# Editing a minibinder against an Ideonella MerR family regulator

The target was a MerR family transcriptional regulator from Ideonella, possibly a single domain of it.

Target sequence: MSRHITTFEAWLSLDEFCRVGALSPDWVRSRLSTGLLQAVAGEAAECFDAAMLQRACRMAALERDFDAVPELAALVADLETEISRLRARLQHLGWEDASETDAQ

Starting binder sequence: NKKKKELEEILSMIKKALKPLYMIEKVVYLILKNIKKKKKKNDDDVKKIKKKYKRFNKLLKKIRKELKHLEKIVKKQLKKIDDDD

Backbone model:
């Protein structure tokens, strides 16, 4: 049961979020306070899922590796996520692999 | 008809994403232009920042290429559906 419901389906506490993502707690709290990160209210505390973790890690990497200001880091992370979602929708319709092989 | 509507929606979302991408590309371009105006030679901090923004610009080009690739796929499939009707 629990092992097969992996971390990408499990909710993380704030402490787990920071630890698993190797994220500074001050950084995370700052981005929560500005609304660039959002949490879901749990029974006793704020909770995070795997998608929120992936997004936060990508934002932090963009800020660190590219000196992107937080707002640009969030926008780029969201664009990358949107591309992934659009690709998945096309894959669901059955076109990803055939279209890639047909590319000129 | 349901497939056509979903493809049209995907196309619209791709086109809408290109606007903020263009604005980000413009901001990065202006930052790089301003760094090039600095007169300090061999300033390691300036070189490091310039290198990071050049890499950021390459990331933005990759994002644009991926959006354009998806756009091409969608347009090809929409044309195929229209031709079959």
């Amino acid at each position: 049961m629990s092992r097969h419901i992996t971390t990408f389906e499990a909710w993380l506490s704030l402490d787990e979020f920071c630890r698993v993502g190797a994220l500074s707690p001050d950084w995370v709290r700052s981005r929560l306070s500005t609304g660039l990160l959002q949490a879901v209210a749990g029974e006793a505390a704020e909770c995070f899922d795997a998608a929120m973790l992936q997004r936060a890690c990508r934002m932090a990497a963009l800020e660190r590796d590219f000196d992107a200001v937080p707002e640009l880091a969030a926008l780029v992370a969201d664009l990358e996520t949107e591309i992934s979602r659009l690709r998945a929708r096309l894959q669901h319709l059955g076109w990803e692999d055939a279209s890639e092989t047909d590319a000129q | 008809n349901k497939k056509k509507k979903e493809l049209e929606e995907i196309l619209s979302m791709i086109k809408k994403a290109l606007k903020p991408l263009y604005m980000i590309e413009k901001v990065v371009y202006l930052i790089l232009k301003n760094i090039k105006k600095k007169k300090k030679k061999n300033d390691d901090d300036v070189k490091k920042i310039k290198k990071k923004y050049k890499r950021f610009n390459k990331l933005l080009k990759k994002i644009r290429k991926e959006l354009k690739h998806l756009e091409k796929i969608v347009k090809k499939q929409l044309k195929k559906i229209d031709d079959d009707d």

All structures and outcomes here came from computation, and none was measured in the lab.

1. The first edit, L70F in the binder's second helix, left the ranking about the same. Leucine had rested against the target's R87 and L90, and the larger phenylalanine also reached I83 and L86. Elsewhere, binder I14 picked up target L86, while binder V74 lost target L90. Covering more of this greasy patch brought no net benefit, so the starting sequence remained the working design.

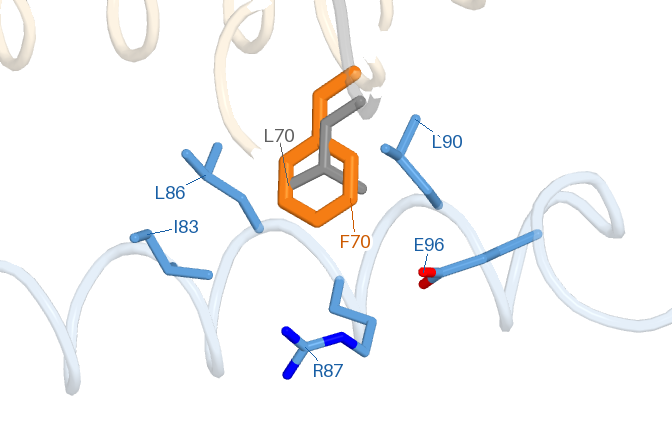
L70F beside target I83, L86, R87 and L90, with the old side chain in gray, the new one in orange and target residues in blue. Here and below, any dashes link polar atoms that lie close in one sampled model; a bond that most other predictions lack is treated as absent in the text.

2. E66I, one turn earlier on the same helix, ranked lower and was dropped. Glutamate and isoleucine both only grazed the target's I83 and R87, so the contacts did not explain the decline. One possibility is that a polar side chain suited the neighborhood of the charged R87 better than a branched hydrocarbon did.

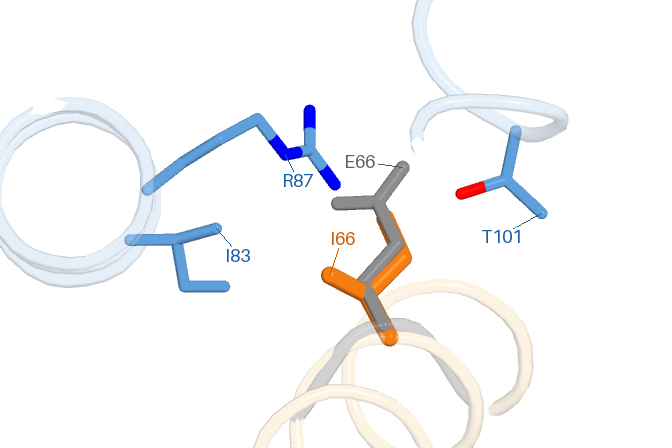
E66I with target I83 and R87.

3. This round combined I14K, K52R and K72G, and computed binding went down sharply. The binder could no longer be placed reliably on the target, leaving no new contacts to read. Beforehand, binder I14 had brushed target L86, binder K52 had engaged the target from R64 to D67, and binder K72 had no regular partner. A charge near a hydrophobic surface or a helix-loosening glycine could have done harm, but no single edit could be blamed. All three were discarded.

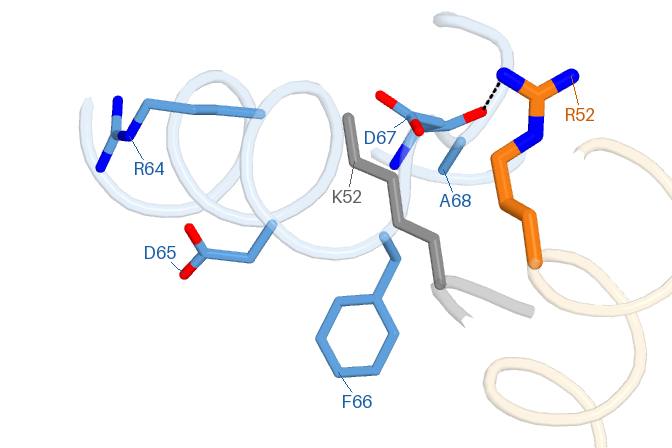
The K52R edit with target R64, D65, F66 and D67.

4. With E9W, F56M and Q77V together, the design ranked far lower. Binder position 9 traded its salt bridge to target R89 for simple packing, and valine at 77 stayed against target W95 without glutamine's hydrogen bond. Binder F56 had spanned the target's F66, A68 and V76, whereas methionine reached only F66. Binder I24 also lost target V76, and binder Y53 lost its hydrogen bond to the backbone of target D67. Any of these losses might have mattered, and none of the edits was kept.

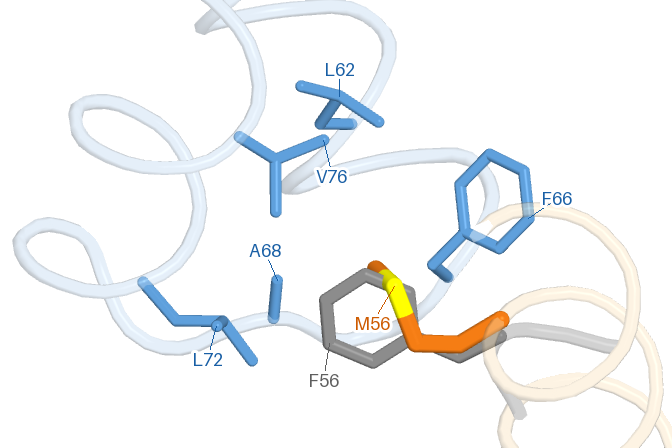
F56M among target L62, F66, A68, L72 and V76.

5. L7M, L70S and K72Q came next, and the ranking fell steeply. In the working design, binder L7 lay against target W95 and binder L70 against target R87 and L90, while binder K72 made no lasting contact. The variant gave no trustworthy model of the complex and was set aside. Putting a small, polar serine on a largely hydrophobic face was a plausible cause, though it was not tested alone.

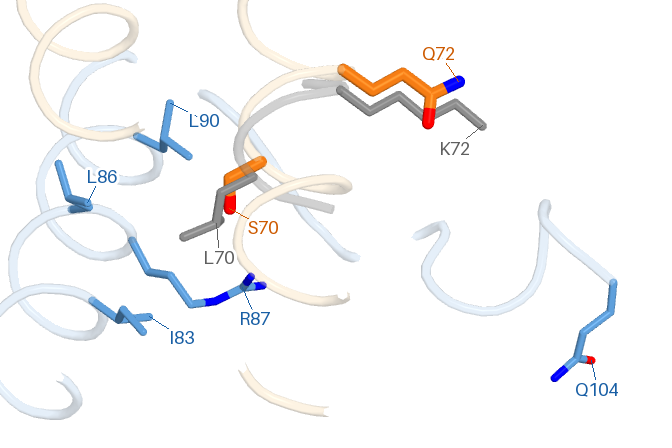
L70S and K72Q, shown with target I83, L86, R87 and L90.

6. E6R reversed a charge in the binder's first helix, and computed binding held steady. Arginine gave up glutamate's salt bridge to target R89 but still leaned on target L93. That bridge appeared dispensable, perhaps because binder E9 also paired with R89. The working design kept E6.

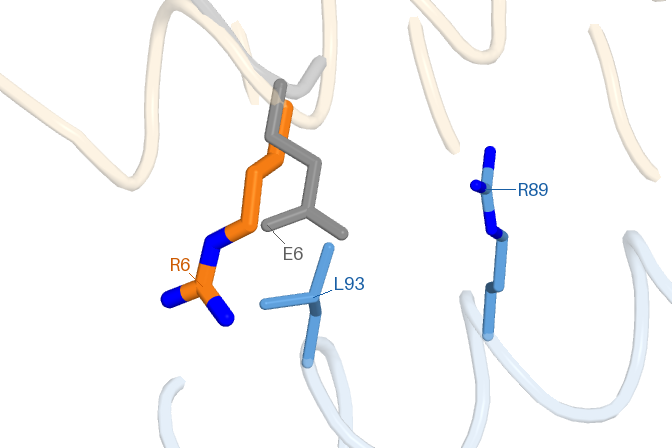
E6R next to target R89 and L93.

7. After R55V in the second helix, the design ranked about where it had before. Arginine had donated a hydrogen bond to the backbone of target D65 and lain along target F66, and valine retained only the F66 contact. Binder F56 also lost target A68, and binder L59 lost target F66. The interface seemed to tolerate these losses, but with nothing gained the edit was left out.

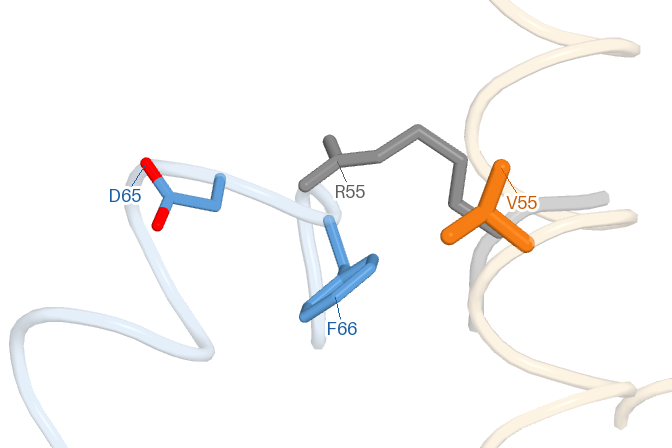
R55V with target D65 and F66.

8. The single edit K52N sent computed binding up by a large margin. Lysine had formed a salt bridge with target D67, hydrogen-bonded to the backbone of target R64, and touched D65 and F66 between them. Asparagine kept the F66 contact and made a hydrogen bond to D67. A short, neutral amide may have fitted this spot, where a target helix gives way to a loop, better than a long, flexible cation, even with fewer interactions. K52N entered the working design.

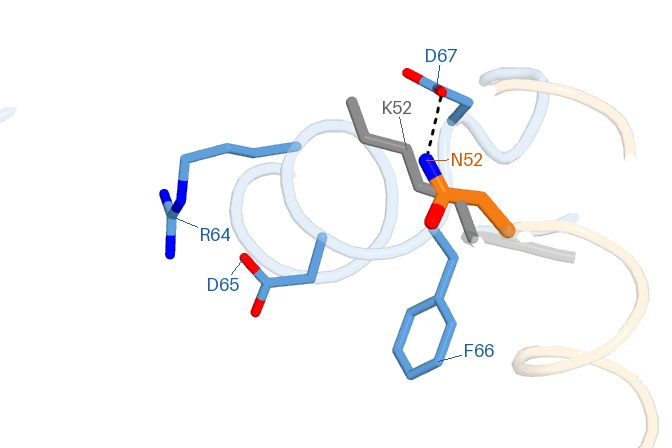
K52N alongside target R64, D65, F66 and D67.

9. Three hydrophobic swaps, V28L, F56M and I63V, ranked far below the new working design. Binder position 28 lost its faint contact with target L72. Methionine at 56 held the target's F66 and L72 but let go of A68 and V76, and binder I24 lost V76 too. In return, valine at 63 settled against target L79 and I83, and binder L59 reached V76. The echo of round 4 suggested that the ring of binder F56 was important, although F56M had company both times. The set was rejected.

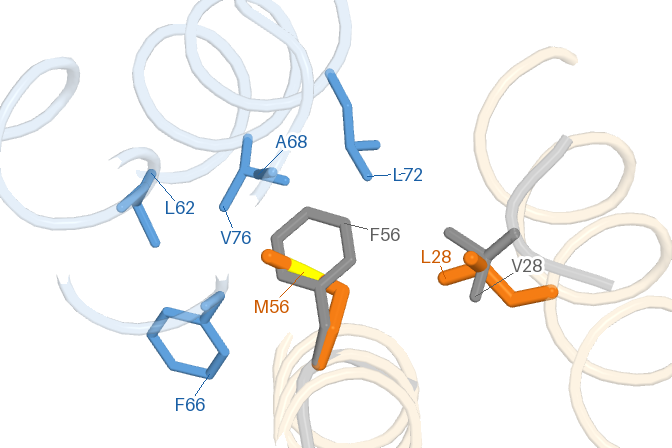
F56M and V28L with target F66, A68, L72 and V76.

10. I73V, late in the second helix, made no real difference to the ranking. Isoleucine had touched target W95, and valine, one carbon smaller, had no consistent contact with the target. That interaction apparently contributed little. I73 stayed.

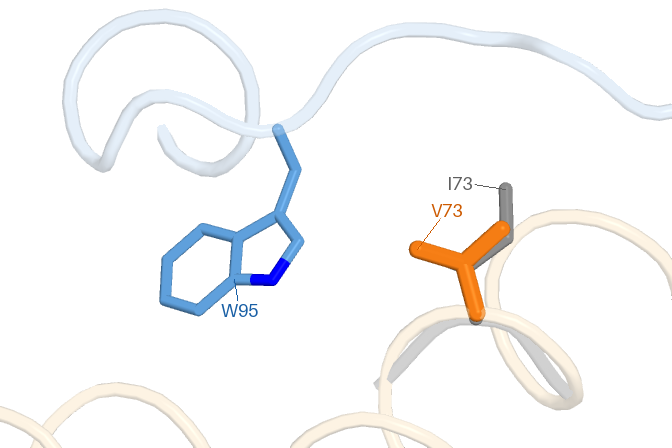
I73V and target W95.

11. L7K, M13F and A17E all altered the first helix, and computed binding dropped a long way. Lysine at 7 only skimmed target L93, where leucine had sat firmly. Phenylalanine at 13 kept target L86 and added E82. At 17, alanine's light touch on target L79 became a fuller contact, but glutamate also brought a negative charge close to target E82. Repulsion and charges placed against leucines were reasonable suspects, though their effects could not be separated. The working design did not change.

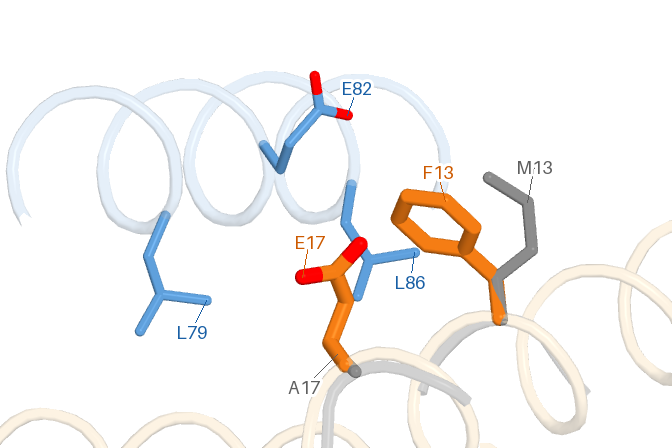
M13F and A17E near target L79, E82 and L86, with the earlier binder superimposed on the new pose.

12. The combination of M13D, Y53N and E66Q ranked higher. Binder position 13 exchanged hydrophobic contact with target L86 for salt bridges to R85 and R89, despite lying near the target's like-charged E82. Binder Y53 had rested on target D67 and A68 and hydrogen-bonded to that loop's backbone, while asparagine only brushed target F66 and D67. At binder position 66, a salt bridge to target R87, present in the working design by then, gave way to contact with I83. The new charge pairs may have outweighed the losses, but no edit was isolated. All three were carried forward.

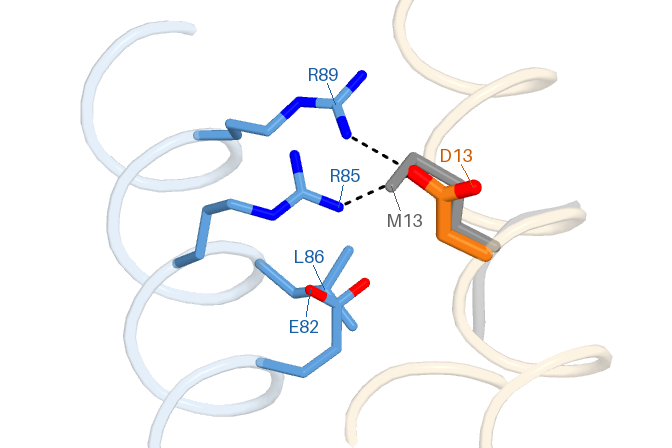
M13D with target E82, R85, L86 and R89.

13. I73V was tried on this updated working design and ranked level with it. Here isoleucine had no stable partner, and valine just grazed target L90. Binder K3 gained a salt bridge to target D97, while target W95 lost its contacts with binder K3 and L7 and its hydrogen bond with binder Q77. These shifts either canceled out or mattered little, and the edit was not adopted.

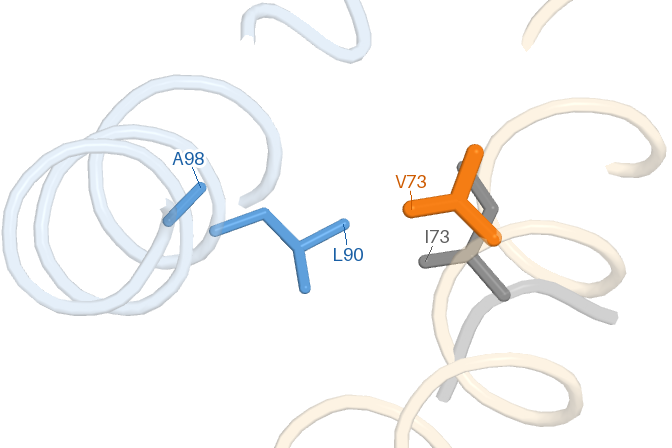
I73V with target L90 and A98.

14. R55G removed a side chain altogether, with computed binding essentially unchanged. The hydrogen bond to the backbone of target D65 disappeared, and contact with target F66 became marginal. Binder N52 also stopped resting against target D67, as did binder L59 against target F66. Together with round 7, this implied that R55 was less important than its contacts made it look. It was nevertheless retained.

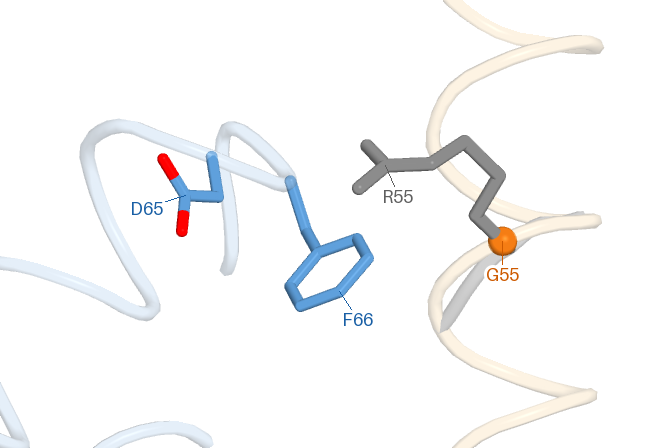
R55G beside target D65 and F66.

15. A repeat of L70F produced a near tie with the working design. Leucine now made only glancing contact with target I83, L86 and L90, while phenylalanine pressed against all of them as well as R87 and W95. Binder I14 gained target L86, but binder K3 and L7 lost W95 and binder V74 lost L90. As in round 1, the ring seemed to take over surface that other binder residues had already covered. Leucine remained in place.

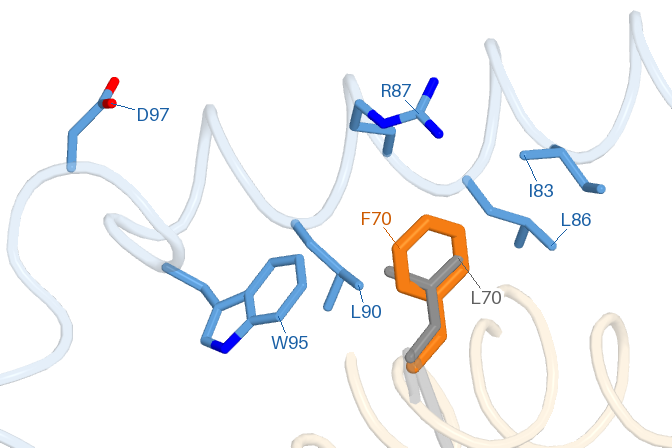
L70F among target I83, L86, R87, L90 and W95.

16. N52Q lengthened the amide side chain by one carbon, and the ranking hardly moved. Glutamine still sat against target F66 and D67 but lacked asparagine's hydrogen bond to D67, and binder K3 slipped off target W95. The gain in round 8 therefore probably owed more to replacing lysine with a neutral amide than to that particular bond. N52 was kept.

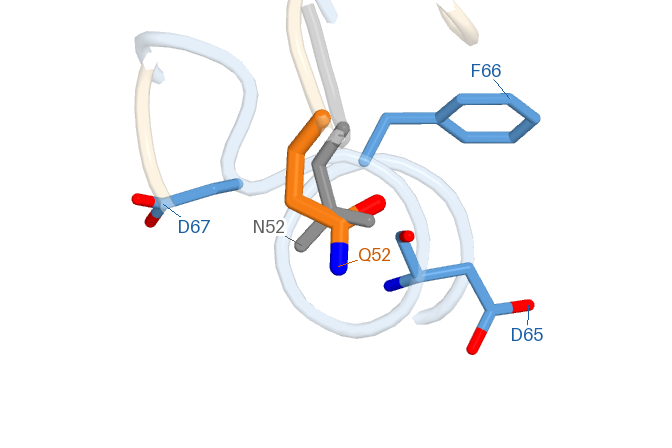
N52Q with target D65, F66 and D67.

17. Q77M, near the end of the second helix, left computed binding about even. Methionine could not preserve glutamine's hydrogen bond to target W95, but it stayed against the ring and added target L93. Binder K3 shifted from W95 to L93, touching it and bonding to its backbone, while binder L7 lost W95 and binder I14 gained target L86. This end of the interface seemed to accept several arrangements, and the edit was not taken up.

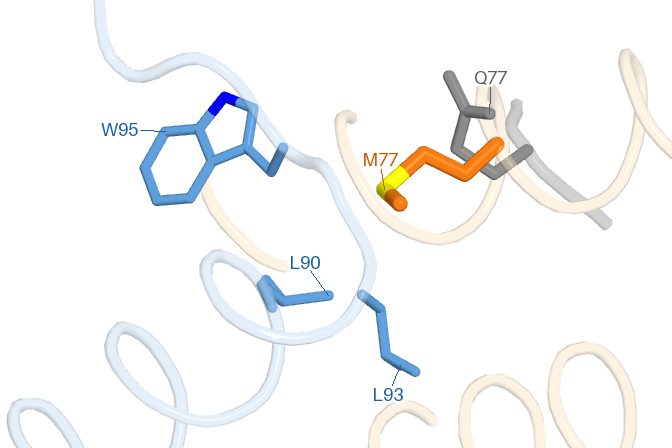
Q77M near target L90, L93 and W95.

The best design overall was the working design from round 12, carrying M13D, K52N, Y53N and E66Q. It ranked far higher than the start, and its interface was predicted with confidence.

Final binder sequence: NKKKKELEEILSDIKKALKPLYMIEKVVYLILKNIKKKKKKNDDDVKKIKKNNKRFNKLLKKIRKQLKHLEKIVKKQLKKIDDDD

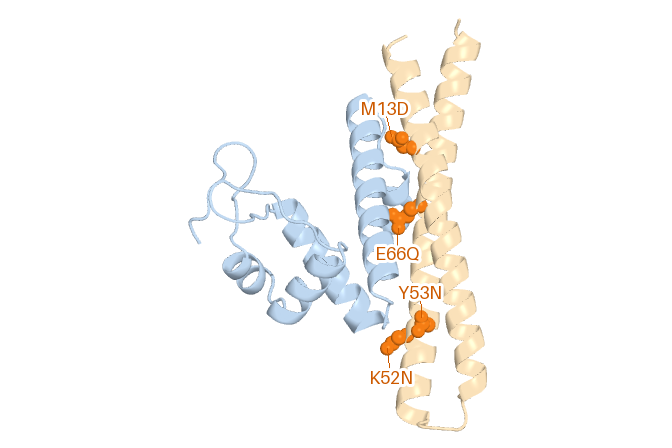
The whole final complex, with the target in pale blue, the binder in pale orange and the side chains changed by M13D, K52N, Y53N and E66Q as orange spheres.

The predictions favored a binder that laid hydrophobic side chains from two helices along the target's greasy helical surface. On the first helix, I10 met target L86 and L90, while L21, I24 and V27 covered the target's L72, L75, V76 and L79. On the second, F56 spanned target F66, A68, L72 and V76, with L59 against target F66, I63 and L67 against target I83, and V74 against target L90. Most of these were never edited, so their roles rested on the modelled contacts. An aromatic ring at binder position 56 looked worth preserving, though that evidence came from combined edits.

Around this core, the predictions favored well-placed polar groups. The clearest preference was for a neutral amide at binder position 52, facing target F66 and D67, where asparagine far outranked lysine and glutamine did about as well as asparagine. Acidic residues at binder positions 9 and 13 complemented the target's R85 and R89 patch, although D13 was favored only as a package with N53 and Q66. Binder positions 6, 55, 73 and 77 tolerated the single edits tried, and extra bulk at 70 added no predicted benefit.

The predictions argued against isoleucine at binder position 66. Less certainly, because the edits came in groups, they also disfavored methionine at 56, serine at 70, and charges at 7, 14 or 17, which faced target leucines. Additional contacts alone were a poor guide to which design would rank higher.